# Refining a minibinder against an oxygenase

Target oxygenase: MSQLPAFDAAFFRSALGRFATGVTVVSTASPAGGRIGLTVSSFNSVSLNPPLVLWSLSMASSSLEIFQRCESYVVNVLSSEQIALARRFATGITTERFDGLPEVNAPFGTPRLDESNAAWFECRNRSQYAEGDHLIMVGEVLACGFSAHDPLVFHAGGFDLTPVRQS

Starting minibinder, 78 residues: RELSEELLDELEDLAESKGYRDVTYNQADTDNGENFVYFRARKNDSDEPVTLLFKADEDDDDDVDNYEFFEEDYSDIQ

Here is the predicted structure of the unmutated complex.
Amino acid sequence: MSQLPAFDAAFFRSALGRFATGVTVVSTASPAGGRIGLTVSSFNSVSLNPPLVLWSLSMASSSLEIFQRCESYVVNVLSSEQIALARRFATGITTERFDGLPEVNAPFGTPRLDESNAAWFECRNRSQYAEGDHLIMVGEVLACGFSAHDPLVFHAGGFDLTPVRQS
Amino acid sequence: RELSEELLDELEDLAESKGYRDVTYNQADTDNGENFVYFRARKNDSDEPVTLLFKADEDDDDDVDNYEFFEEDYSDIQ
């Protein structure tokens, strides 16, 4: 006998959306050549020593096998200037997401977006844990950087700018 | 992307005519020669926020009649 929760998936997503997050694109090289990536809002820190981060990847993702087997990936923290990229990597055709984008690599050779990123973390693909309908992806950070750009925010099912305070 | 205040007002009015309320300009951006203009809104009789997108070619971006409209759905973001 299975027990269903008292709420449906849409209600759960609405509740999750009240927790504002940054927006990232996770990128890697495709075994077939080229670059692949997807928009992720589940990025979080894990450890300072060793330096670890995590994110969640749906088992239904068309990129699942590539990210399971890749040696490395970059978590690109998007800035307020990159909402078009956030949309493109969330809704665009997977094989066309990098069309027209410059080829930029992080220090260990992993594809990344560009200098407009608020931050970036080049990660070794350290471990993966299946939980429900997702994999928890744990990356060990090999190199990272940041800029003065304001981060892009994801809240209530949409992209927002960093709140402006009256000075 | 800098858009005129009059264009933004016209797009806001257009979104309201389609049945949205509390329409607030969010931002605009350019991708592959197209302008993307984003608004936050609510559907009439709903408190759930939605994202609205108006899209036009850069060459045609000064006339509301040239904009294609979308209600965006980002529920699949990981």

All structures and binding outcomes here are computational predictions, and none has been measured.

## Candidate 1: N26L/Q27E/D31M

In the binder's first strand, N26 hydrogen-bonds to the backbone of target F159, Q27 rests against target I83 and L161, and D31 touches target A84 and forms a salt bridge with R88. With these swaps, the modelled interaction gets weaker. The binder cannot be placed reliably. Methionine cannot keep the salt bridge, but no single swap can be blamed.

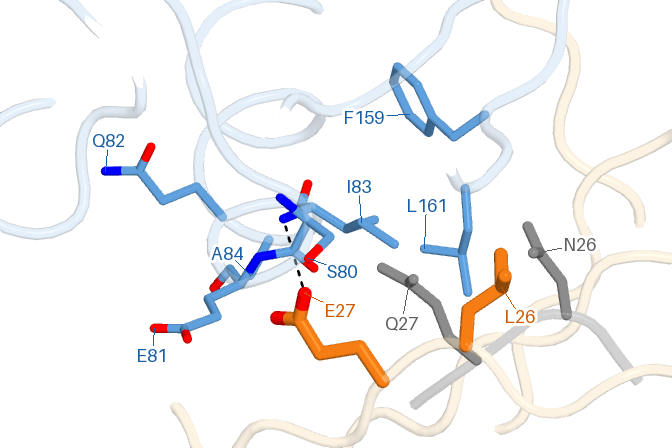
Q27E and N26L near target I83, F159 and L161, with old side chains gray, new ones orange and target residues blue. Here and below, any dashes link polar atoms that lie close in one sampled model; the text follows the consensus of the predictions, so the two can differ.

## Candidate 2: N26L/D29A/F36L

Alongside N26L, binder D29 is replaced where it meets target I83 and hydrogen-bonds to the A84 backbone, and F36 where it leans on target R87. The modelled interaction is essentially unchanged. L26 finds hydrophobic partners in target I83 and L161, while A29 only grazes A84 and L36 loses contact. Gains and losses may cancel, and the starting design remains the running best.

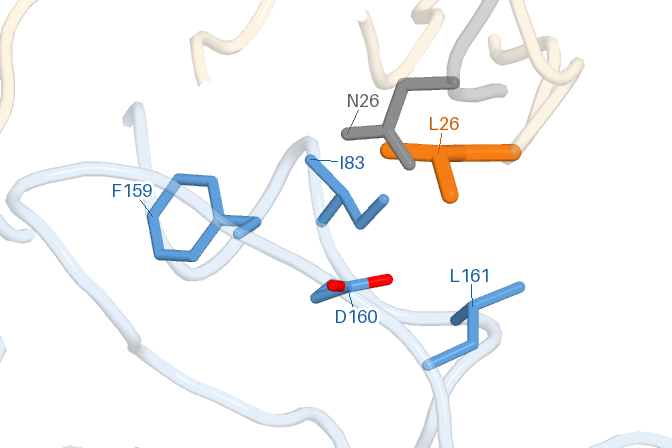
N26L beside target I83, F159, D160 and L161.

## Candidate 3: Q27E

Only binder Q27 changes, beside target I83 and L161. The candidate underperforms in silico, and its position on the target is uncertain. Glutamate keeps glutamine's shape but adds a negative charge, which may be costly in these surroundings.

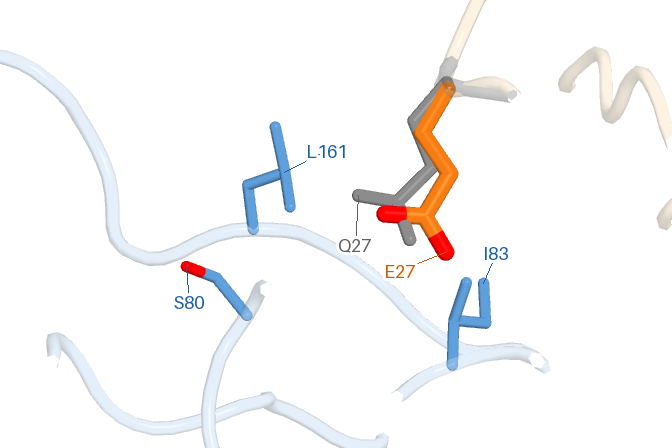
Q27E, laid onto the earlier design's pose, near target S80, I83 and L161.

## Candidate 4: Y74F

Binder Y74, in the C-terminal loop, lies against target T91, F154 and F159. Removing its hydroxyl makes the modelled interaction weaker. No dependable pose emerges. The hydroxyl seems to matter, although the starting contacts do not show why.

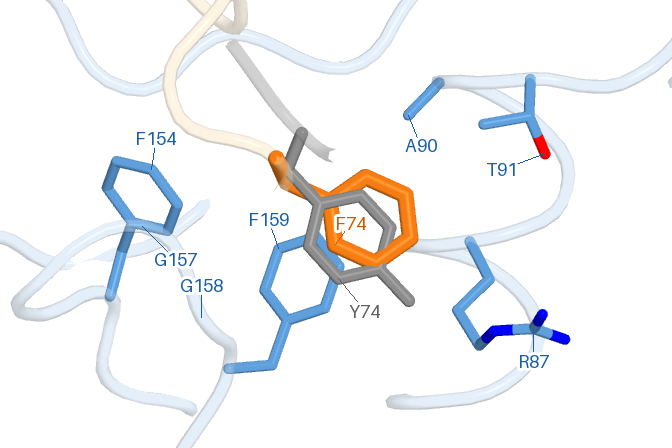
Y74F near target T91, F154 and F159.

## Candidate 5: Q27M/F36D/R40A

Binder Q27 touches target I83 and L161, F36 contacts target R87, and R40, in the second strand, hydrogen-bonds to the backbone of target H155 and A156. This combination underperforms badly in silico. With no trustworthy pose, the cause is unclear, though alanine cannot supply arginine's side-chain hydrogen bonds.

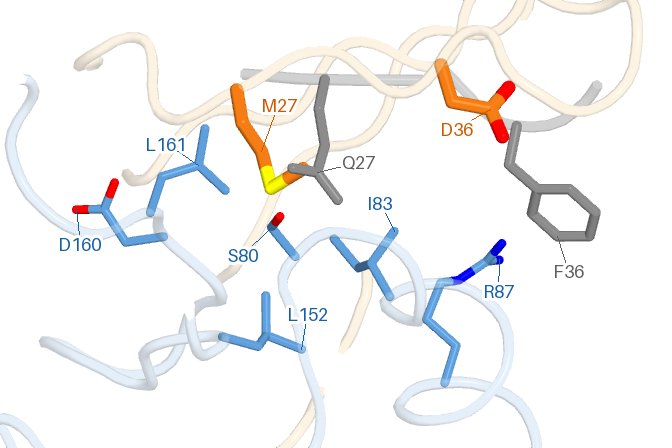
Q27M and F36D near target I83, R87 and L161.

## Candidate 6: N32Q/T51S/D76N

These binder positions are peripheral: loop residue N32 brushes target R88 and D99, strand residue T51 skims target G157 and G158, and loop residue D76 has no lasting partner. The modelled interaction gets stronger, making this the running best. The longer Q32 settles against target R88, N76 hydrogen-bonds to the target A90 backbone, and S51 stays marginal. Binder Y74 also gains target R87. These additions may explain the gain, but the swaps share the credit.

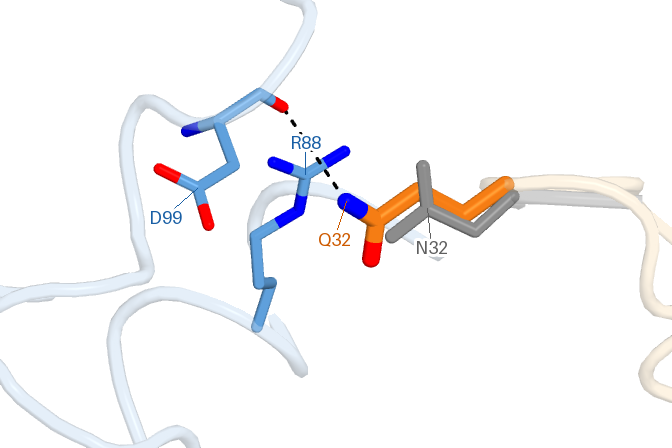
N32Q beside target R88 and D99.

## Candidate 7: Y38R

Binder Y38, in the second strand, covers target I83 and R87. With arginine there, the candidate underperforms the running best in silico. The new positive charge sits close to target R87, and binder D29 trades its hold on target A84 for a salt bridge with R87. Repulsion and the loss of aromatic packing probably outweigh that bridge.

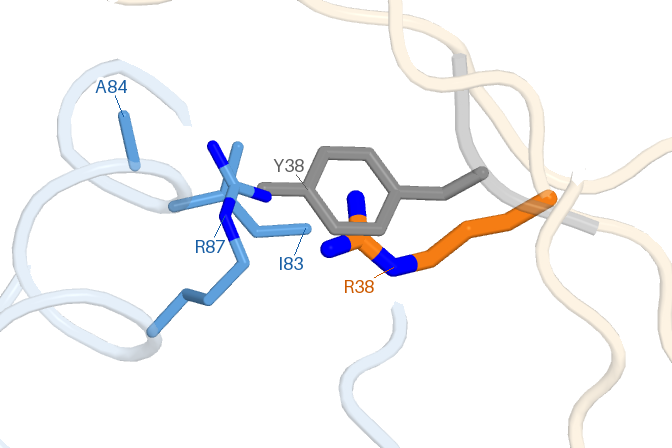
Y38R beside target I83, A84 and R87.

## Candidate 8: Y38M/R40H/Y74H

Binder Y38 contacts target I83 and R87, and Y74 contacts target R87, T91, F154 and F159. Binder R40 now adds target G158 and a salt bridge with D160 to its backbone bonds. The modelled interaction becomes much weaker, and placement is unreliable. Shrinking these large side chains together plausibly removes too much support.

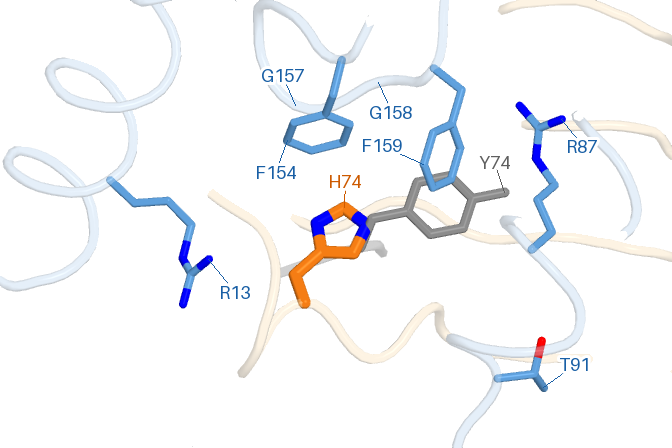
Y74H near target R87, T91, F154 and F159.

## Candidate 9: Q27L/D31Q/Y74T

These swaps replace binder Q27 beside target I83 and L161, D31 opposite target R88, and Y74 near target F154 and F159. In silico, the candidate underperforms by a wide margin and has no convincing pose. Losing both a charge pair and an aromatic ring is a possible cause.

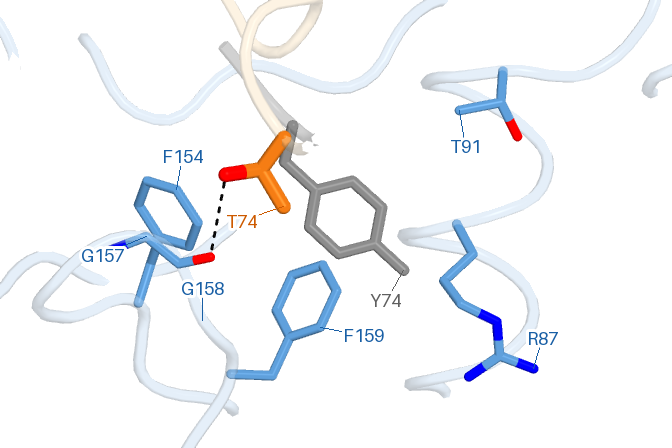
Y74T near target R87, F154 and F159.

## Candidate 10: Q27V/P49V/Y74M

Binder P49, in the third strand, touches target A156 and changes along with Q27 and Y74. The result is a weaker modelled interaction. V27 keeps target I83 and L161, but V49 hardly reaches A156. M74 gains a backbone hydrogen bond with target G157 yet misses F154, suggesting that a flexible chain replaces the ring imperfectly.

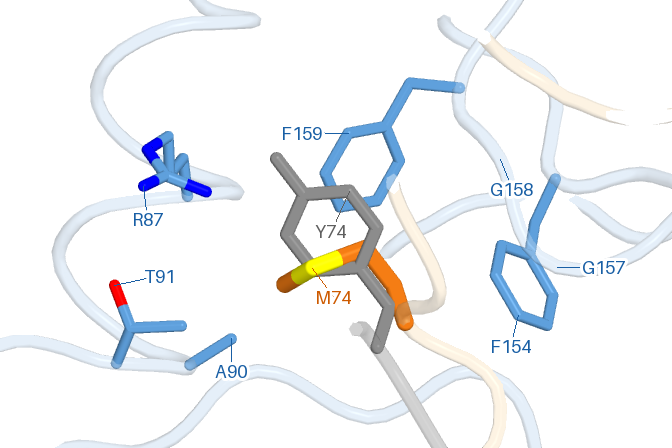
Y74M among target R87, T91, F154, G157 and F159.

## Candidate 11: E72D

Binder E72, in the fourth strand, forms a salt bridge with target R87. The shorter aspartate underperforms in silico. The bridge survives, but binder F36 loses contact with R87. Side-chain length may help hold this arginine where other binder residues can reach it.

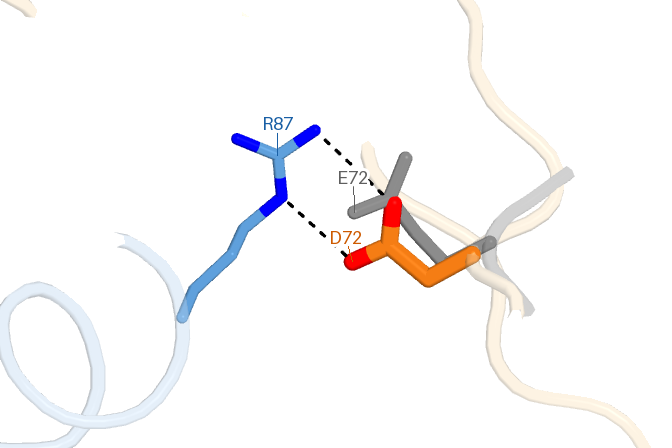
E72D opposite target R87.

## Candidate 12: D29S/F36Y/Y74F

Binder D29 meets target I83 and A84, while F36 and Y74 both touch target R87. Here the modelled interaction weakens. S29 makes only faint contact, Y36 keeps R87, and F74 gains target A90 and G157 but loses F154. Binder I77 also slips from target T39 and V40, so a shifted terminal loop may contribute.

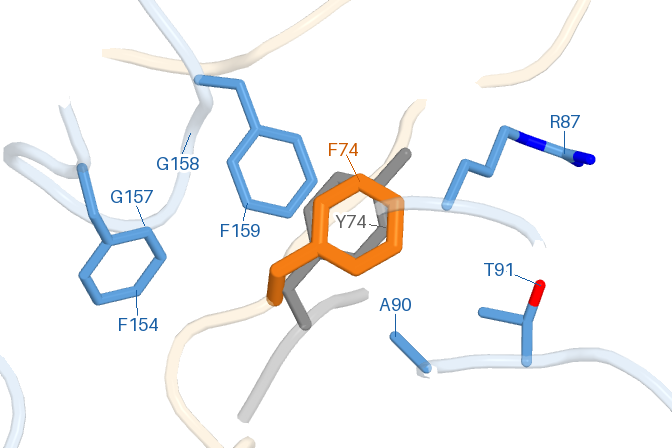
Y74F among target R87, A90, F154, G157 and F159.

## Candidate 13: Q27E

Binder Q27, against target I83 and L161, is swapped alone again, now alongside Q32, S51 and N76. The candidate underperforms in silico. E27 keeps I83 but loses L161, and binder R40 and N76 lose hydrogen bonds to target A156 and A90, respectively. New contacts around the terminal loop apparently do not compensate.

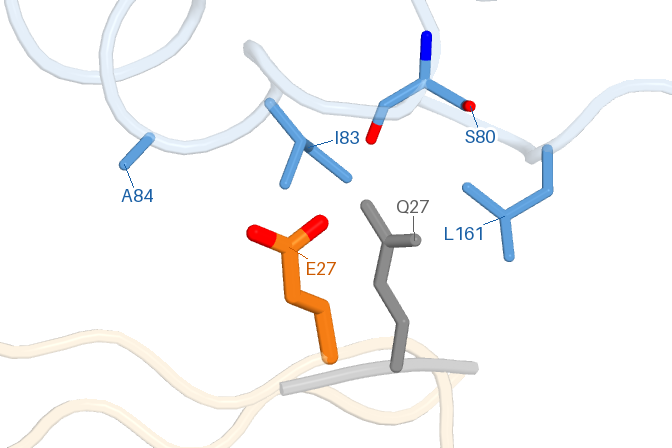
Q27E near target I83, A84 and L161.

## Candidate 14: T24R

Binder T24, in the first strand, has no consistent target partner. Arginine makes the modelled interaction stronger, and this candidate becomes the running best. R24 forms a salt bridge with target D160. The long, positive side chain likely helps by reaching an acidic partner without sacrificing existing contacts.

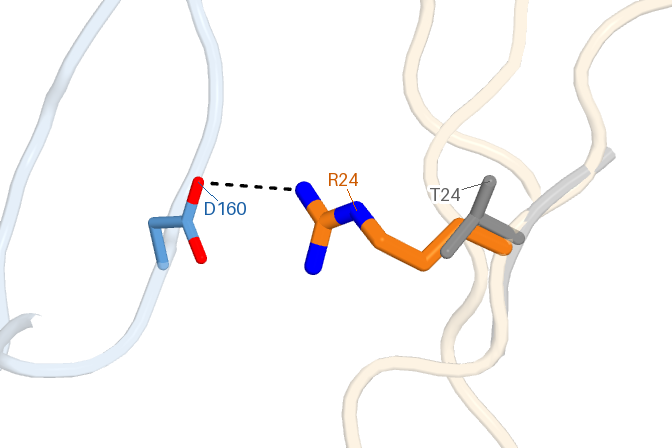
T24R opposite target D160.

## Candidate 15: D29R/Q32Y/Q78S

Binder D29 contacts target I83 and A84, and Q32 contacts target R88. The binder's terminal Q78 touches target H134 and pairs its backbone with S41 and S42. The candidate underperforms in silico. Y32 keeps R88, and S78 keeps the backbone pairing and hydrogen-bonds to H134, while R29 switches to the target E81 backbone. These contacts offer no clear explanation.

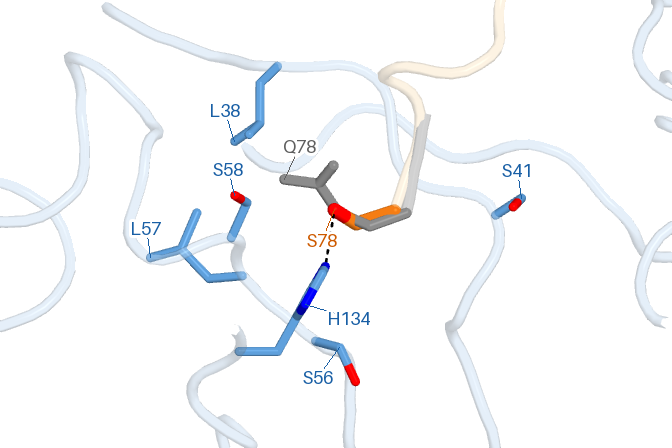
Q78S near target S41, S58 and H134.

## Candidate 16: Q32Y/R40Y/E72R

Binder Q32 rests on target R88, and E72 pairs with target R87. Binder R40 bonds to the backbone of target H155, A156 and F159 and pairs with D160. The modelled interaction weakens sharply, with no credible pose. Probably the charges matter: Y40 cannot form a salt bridge, and R72 would face another arginine.

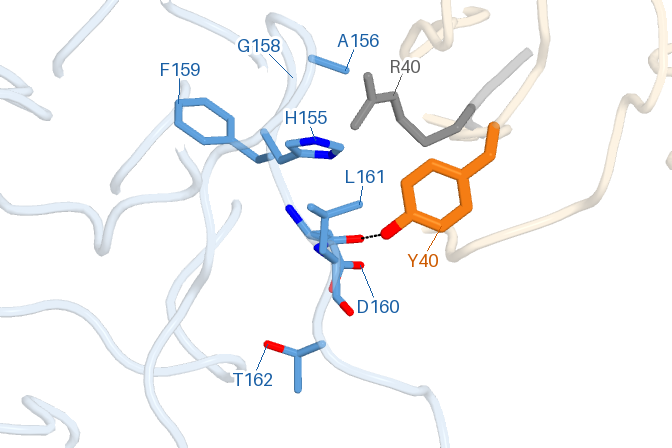
R40Y near target H155, A156, F159 and D160.

## Candidate 17: E48R/E72F/Q78H

Binder loop residue E48 grazes target S14, E72 pairs with target R87, and Q78 lies by target S41, S42 and H134. This candidate greatly underperforms in silico, and its pose is unresolved. Phenylalanine removes the acidic partner of R87, though the other swaps may also contribute.

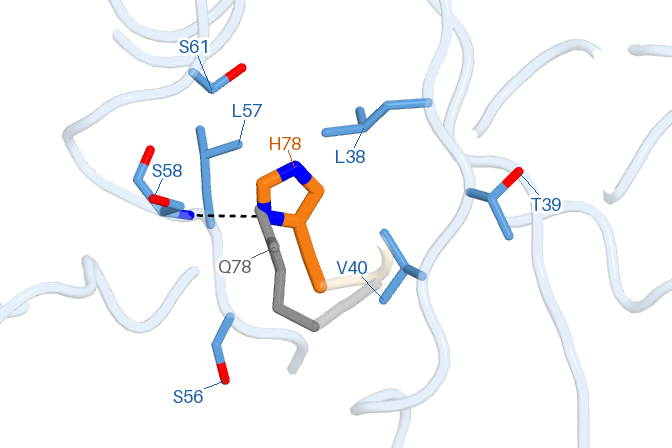
Q78H near target T39, V40, S56 and S58.

## Candidate 18: N26L/Q27E/Y38F

Binder N26 hydrogen-bonds to the target F159 backbone, Q27 touches target I83, and Y38 covers target I83 and R87. The candidate outperforms the running best in silico and replaces it. L26 nestles against target I83, D160 and L161, E27 contacts target E81 and I83, and F38 adds target A84. Binder Y74 gains target G157 and G158, while D29 loses its hold on target I83 and A84.

More hydrophobic cover around target I83 is a plausible reason, but no swap earns individual credit. Since Q27E underperformed twice alone, it may depend on its companions or simply be a cost they outweigh.

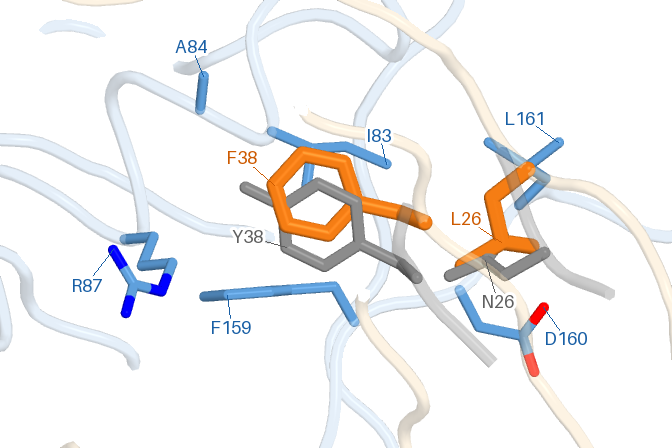
N26L and Y38F around target I83, A84, R87 and L161.

## What this target wants from a binder

Candidate 18 is the best overall, carrying T24R/N26L/Q27E/N32Q/Y38F/T51S/D76N. Its interface is confidently predicted, and its modelled interaction is much stronger than the starting design's.

Final minibinder: RELSEELLDELEDLAESKGYRDVRYLEADTDQGENFVFFRARKNDSDEPVSLLFKADEDDDDDVDNYEFFEEDYSNIQ

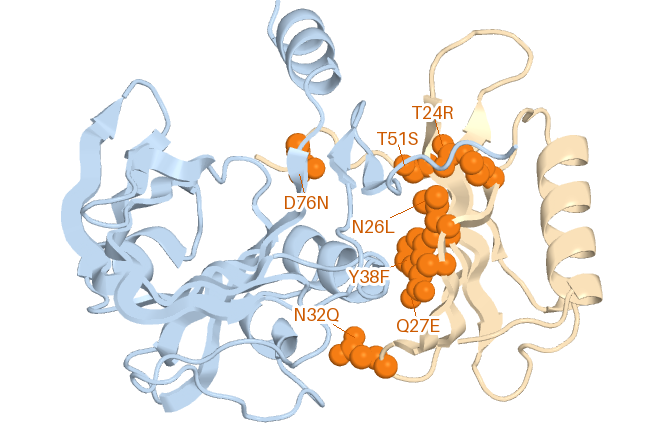
The final complex, with the target pale blue, the binder pale orange and side chains that differ from the start as orange spheres.

The predictions favor hydrophobic side chains at binder positions 26 and 38 over target I83, with aromatic residues at 36 and 38 against target R87. They also favor complementary charges: binder R24 and R40 toward target D160, binder D31 toward target R88, and the longer acid, E72, toward target R87. R24 is the only improvement isolated by a single swap. R40 also bonds to target backbone, and every combination replacing it fares far worse in silico.

In the terminal loop, the predictions favor tyrosine at binder position 74, against target R87, F154 and F159. Binder I77 supplies hydrophobic contact with target V40, A90, F154 and F159, though it is never varied, and Q78 pairs its backbone with target S41 and S42.

The predictions disfavor shortening E72, replacing Y74, introducing E27 alone and putting positive charge at position 38 beside target R87. Binder K55 still sits near that arginine, a possible repulsion that remains untested.